Reading side-chain replacements in a minibinder for a DUF3168 protein

The target is a DUF3168 domain-containing protein from Alphaproteobacteria, possibly one domain of it: MELEVQKALRARLIGQSAVSELVPAAHILDTNQRPTPKPSIILGESQSVDEGTSIHRTRTRIFHTLHIWAREASLERAKAIGGAVRAAIATGRLELPQGLHCADLLVTSQRYMRDPDGEHSHGVLTVEILVTEARP

The starting minibinder is: SEEARRYPRLYLEALMAAGDAFLADTYLFMLSLYMHESPELRRFIVDYLQEHLPSASPVVARAIRRFLRRRGIPS

All structures and binding outcomes here are predicted by computation, not measured.

What do the binder replacements T26V and Y27W do to the starting design, the initial baseline? In helix 2, T26 touches target M113 and H122, and Y27 touches target M113 and P116. The variant ranks higher and becomes the baseline, as only higher-ranking variants do. Both sites keep their partners, while V26 adds target V124 and W27 adds D115, though binder L23 leaves M113. More nonpolar surface probably suits this patch.

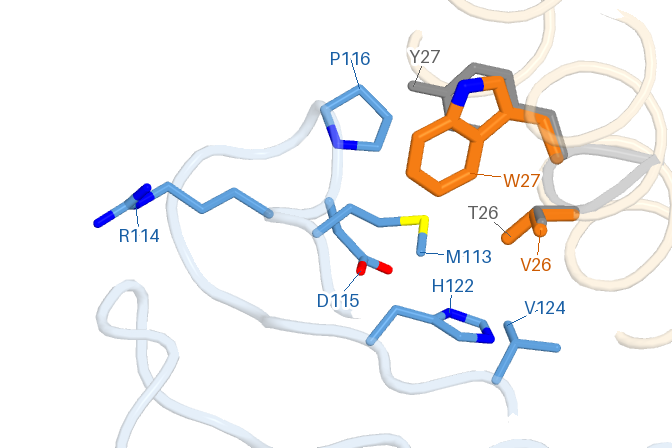
Y27W and T26V near target M113, P116 and V124, with old side chains gray, new ones orange and target residues blue. These views use one predicted model apiece and draw its polar contacts as dashes; the description keeps to bonds found in a majority of the models.

How do D20Q and W27N compare? Loop residue D20 forms a salt bridge with target R111, and W27 covers target M113, D115 and P116. This pair ranks far lower. Q20 manages a hydrogen bond to R111, N27 only grazes P116, and the binder shifts position. Losing either the charge or the broad ring could be responsible.

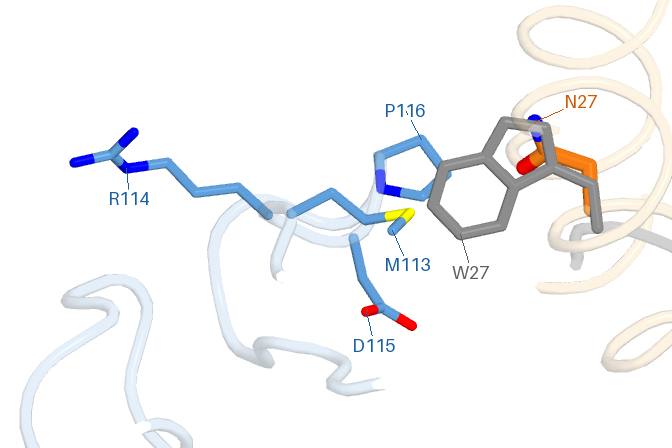
W27N beside target M113, D115 and P116.

What follows from R6M and Y11L in helix 1? R6 brushes target E119, while Y11 lies against target D115 and P116 and hydrogen-bonds to D115. The ranking is lower. M6 has no lasting contact, and L11 retains only P116. Binder Y7 switches its hydrogen bond from target E119 to D115, but this apparently cannot make up for the losses.

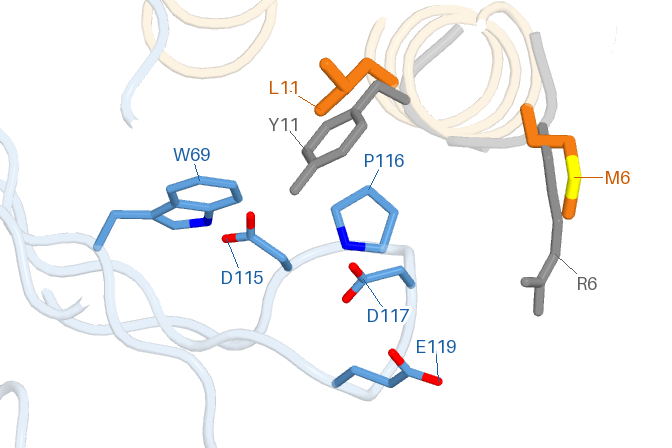
Y11L and R6M near target D115, P116 and E119.

Where do H36Y and R71Y leave the design? H36, in helix 2, meets target N32, and R71, in helix 4, skims target E45. The variant ranks about level with the baseline. Y36 adds target Q33 and Y71 grazes N32, so the rings seem to exchange only minor contacts.

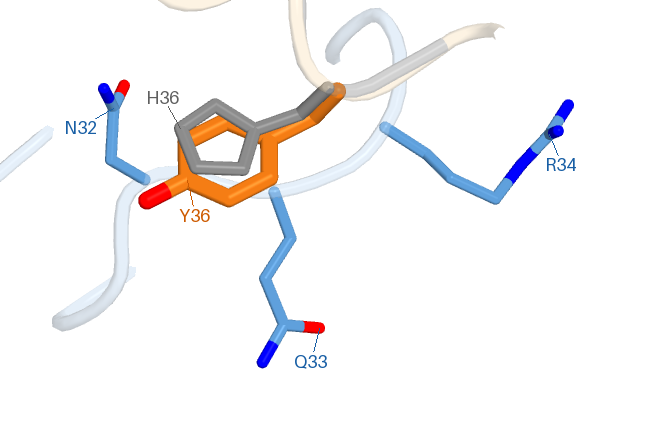
H36Y with target N32, Q33 and R34.

What happens with A14T and R70N? A14, in helix 1, sits against target P116, and R70, in helix 4, forms a salt bridge with target E45. Together they rank lower. T14 still meets P116, but N70 has no steady partner. The missing charge pair is a plausible cause, although threonine is also less comfortable in a helix than alanine.

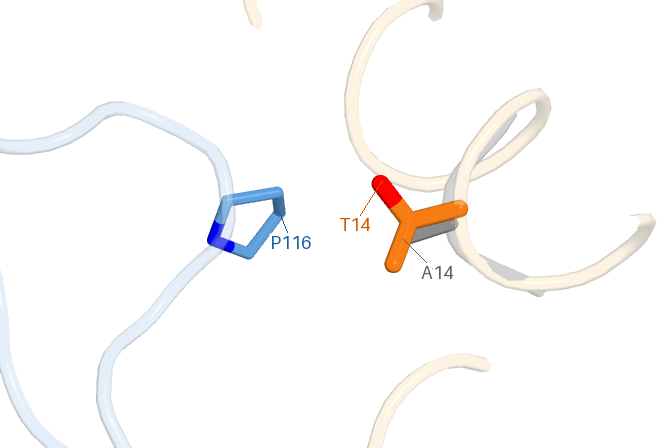
A14T next to target P116.

How does the binder respond to F22P and E37A in helix 2? F22 rests on target R111, M113 and V124, and E37 touches target R34. It ranks far lower, and no reliable bound arrangement emerges. Proline removes the aromatic ring and may distort the helix, though the contribution of E37A cannot be separated.

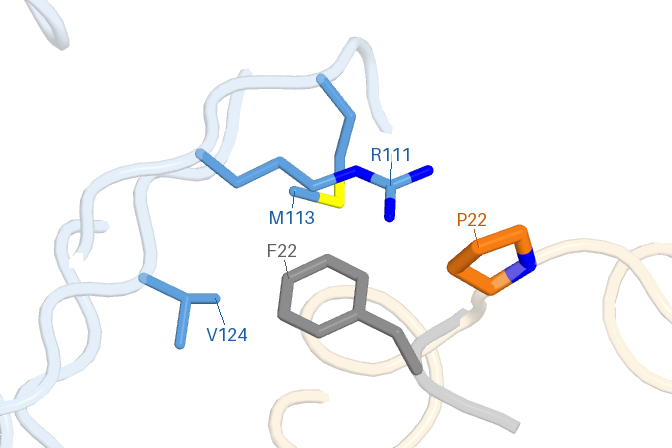
F22P, laid onto the earlier design's pose, with target R111, M113 and V124.

What is the effect of L10K and L33N? L10, in helix 1, contacts target D117, and L33, in helix 2, contacts target N32. The result is a lower rank. Both partners remain, and K10 makes no salt bridge with D117, so the contacts leave the drop unexplained.

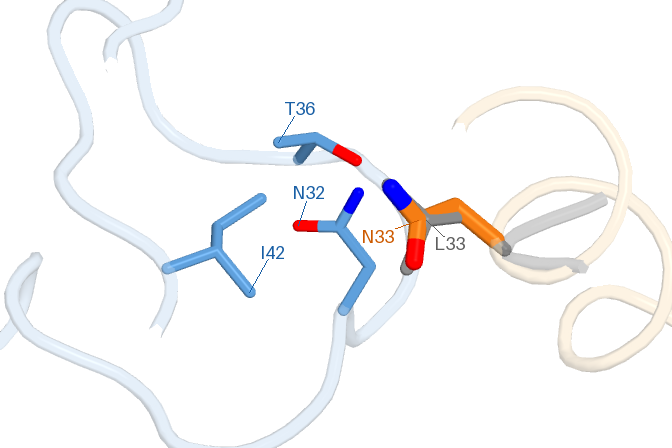
L33N among target N32, T36 and I42.

How do Y7R and F29Y fare? Y7, in helix 1, touches target D117 and hydrogen-bonds to target E119, while F29, in helix 2, lies on target I42 and H67. The rank is essentially unchanged. R7 forms salt bridges with both acids, but Y29 loses I42, and binder F22 and E37 lose target M113 and R34, respectively. Gains and losses may cancel.

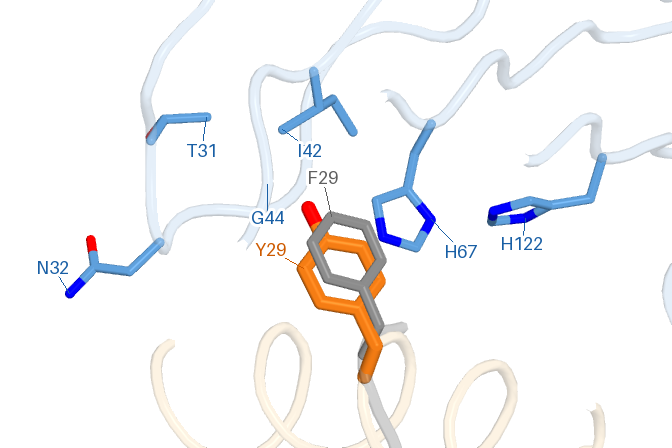
F29Y near target I42, G44 and H67.

What about Y7L and M30V? Y7 still engages target D117 and E119, and M30, in helix 2, lies against target W69 and H122. This variant ranks alongside the baseline. L7 only brushes D117, V30 keeps just W69, and binder L33 now reaches W69 too. Smaller nonpolar residues seem tolerable here, perhaps helped by that neighbor.

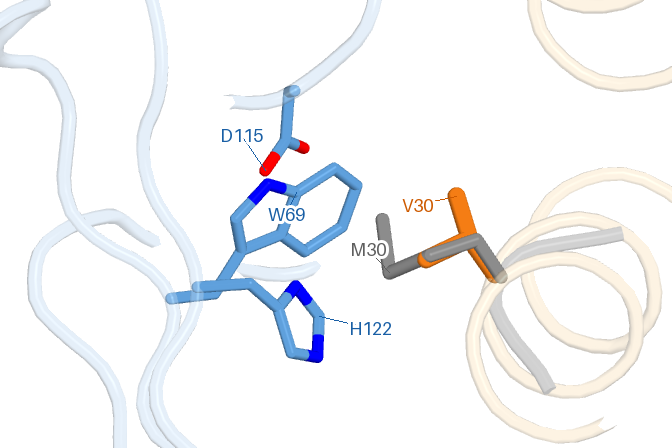
M30V with target W69, D115 and H122.

What comes of Y7M and D20E? Y7 has its contacts with target D117 and E119, and D20 its salt bridge to target R111. The pair ranks higher, and both replacements enter the baseline. M7 keeps D117 without the hydrogen bond to E119, and E20 preserves the bridge. No new contact explains the gain, though the longer acid may reach R111 more comfortably.

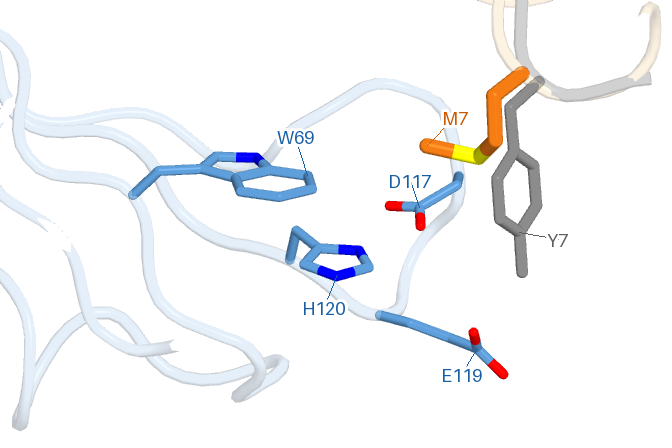
Y7M near target W69, D117 and E119.

How do F22H and V26N affect the ranking? F22 contacts target R111, M113 and V124, and V26 contacts target M113, H122 and V124. They rank far lower. H22 retains only R111, N26 gives up V124 while gaining a hydrogen bond to H122, and binder E20 loses its salt bridge. Polar groups are probably poor covers for the target's methionine and valine.

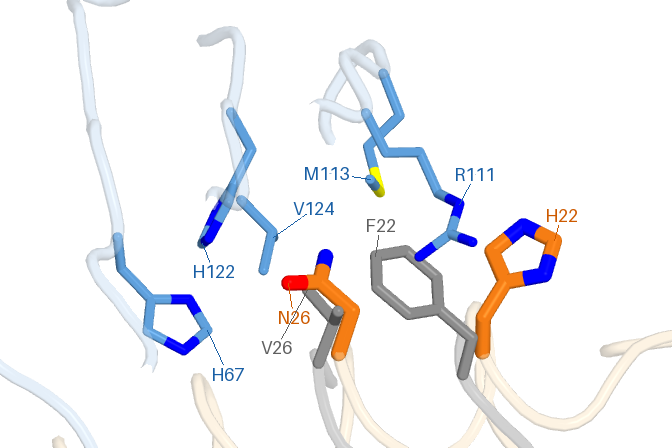
V26N and F22H beside target M113, H122 and V124.

What do A14I and M30R bring? A14 adjoins target P116, and M30 meets target W69 and H122. The variant ranks far below the baseline. I14 keeps P116, while R30 keeps W69 and trades H122 for a salt bridge with target D115. Binder L10, V26 and W27 each lose a partner, although F29 and L33 gain one. The larger side chains may disturb the surrounding fit.

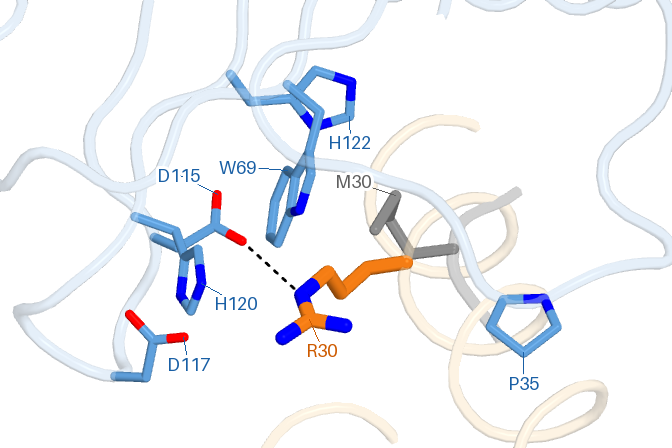
M30R among target W69, D115 and H122.

Where do Y34W and H36R in helix 2 place the design? Binder Y34 makes glancing contact with target R34 and W69, and H36 touches target N32. They rank higher and are carried forward. W34 settles against W69, and R36 hydrogen-bonds to target N32 and the backbone of T31. A broader ring and a long hydrogen-bond donor could each help.

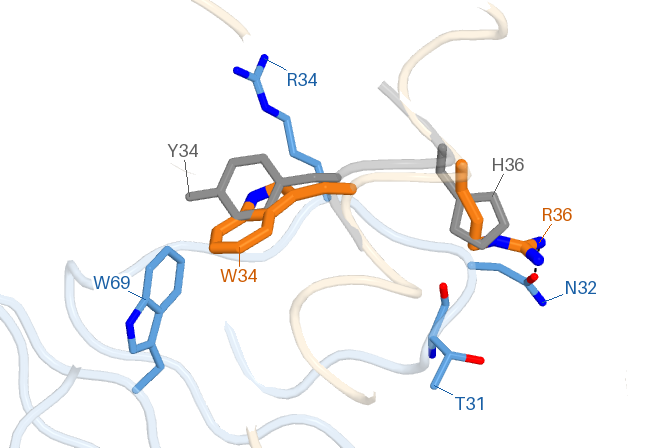
H36R and Y34W with target T31, N32 and W69.

What results from F29W and E37Q? In the current baseline, F29 contacts target T31, I42, G44 and H67, and E37 forms a salt bridge with target R34. This combination ranks lower. W29 exchanges T31 and G44 for H122, and Q37 only skims target R34 and P35. Binder W34 leaves target W69, and binder R71 loses a salt bridge it now has with target E45. Extra bulk, lost charge or both may be the cause.

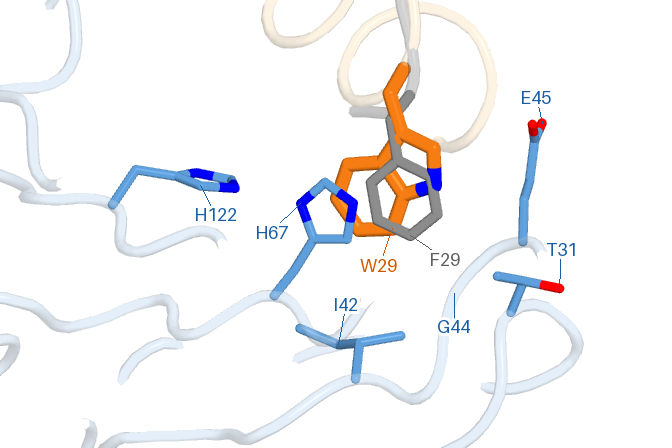
F29W near target I42, H67 and H122.

How do F22M and R36N measure up? F22 spans target R111, M113 and V124, while R36 hydrogen-bonds to target T31 and N32. A lower rank follows. M22 misses V124, N36 touches N32 without those bonds, and binder L33, W34 and E37 lose contacts. The replacements may lack the ring's breadth and arginine's reach.

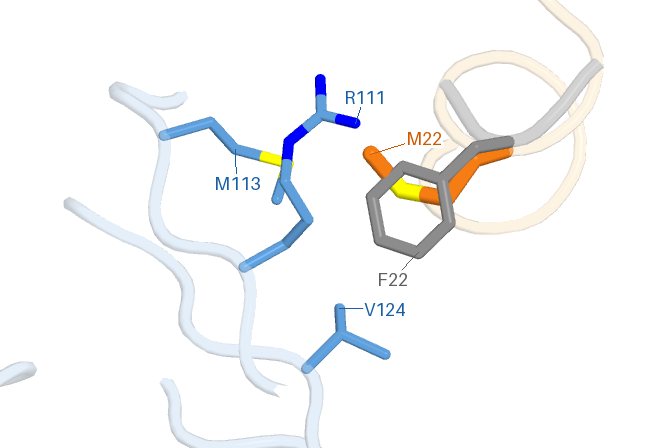
F22M beside target R111, M113 and V124.

What changes with Y11M and M30Y? Y11 touches target D115 and P116, with a hydrogen bond to D115, and M30 touches target W69 and H122. These rank far lower. M11 keeps its partners but not the bond. Y30 adds a hydrogen bond to H122, yet binder V26 loses target V124 and binder F29 loses target T31 and G44. As with arginine, bulk at position 30 may displace its neighbors.

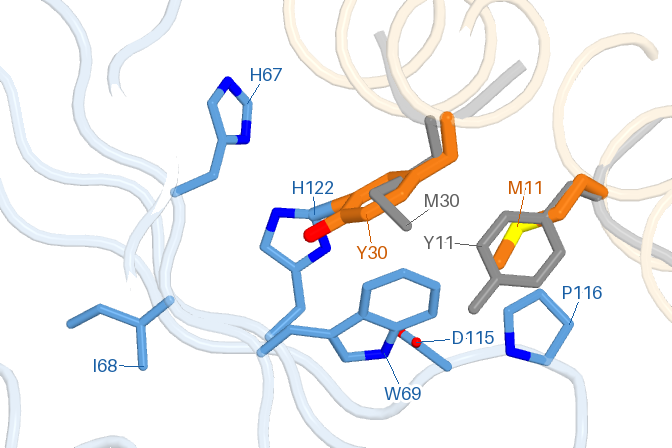
M30Y and Y11M near target W69, D115 and H122.

How do E20Q and F29Y perform? E20 pairs with target R111, and F29 rests on target T31, I42, G44 and H67. The variant ranks far lower. Q20 scarcely reaches R111, Y29 touches only target E45 and H67, and binder L33 and W34 lose contacts. F29Y appeared earlier in a level variant, whereas both variants with Q20 rank far lower, which suggests, without proving, that the lost charge matters more.

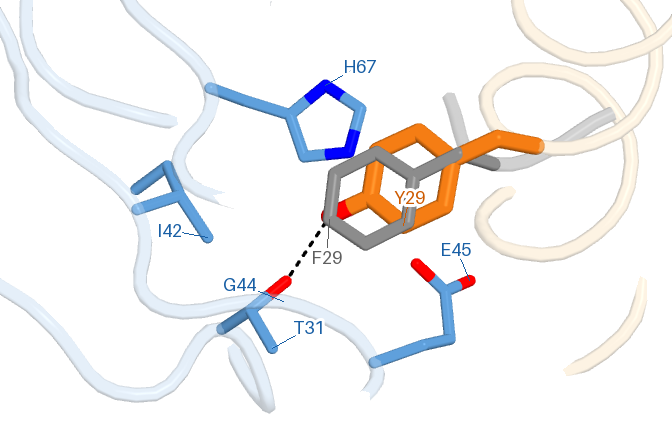
F29Y with target I42, E45 and H67.

The best design carries Y7M, D20E, T26V, Y27W, Y34W and H36R, and ranks far higher than the start, with a confidently predicted interface: SEEARRMPRLYLEALMAAGEAFLADVWLFMLSLWMRESPELRRFIVDYLQEHLPSASPVVARAIRRFLRRRGIPS

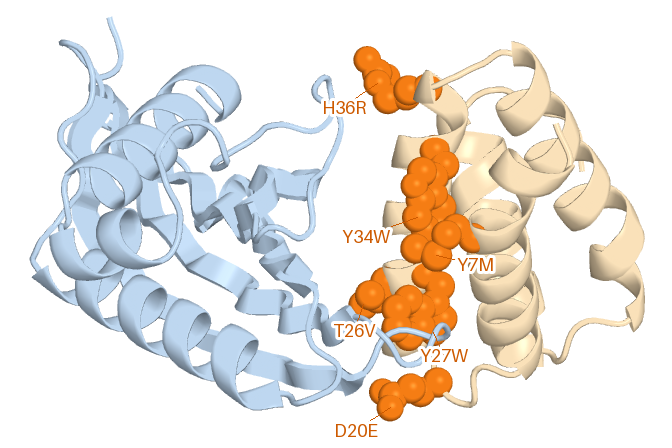
The final complex, with the target pale blue, the binder pale orange and side chains that differ from the start as orange spheres.

Because every variant pairs two replacements, preferences at single positions remain inferences. The predictions favor a largely nonpolar face on binder helix 2: F22, V26 and W27 over target M113 and its neighbors V124 and P116, F29 against target I42 and H67, and W34 and a modest nonpolar residue such as M30 against target W69. From helix 1, they favor Y11 hydrogen-bonded to target D115, a small A14 beside target P116 and L10 at target D117, while position 7 tolerates more variety.

Around this core, the predictions favor acids at binder positions 20 and 37 facing target R111 and R34, binder R70 facing target E45, and binder R36 bonding to the target's T31–N32 loop. They argue against polar residues at 22, 26, 27 and 33, proline at 22, bulky residues at 30 and neutralizing those charge pairs. A new hydrogen bond or salt bridge does not appear to repay the loss of the packing around it.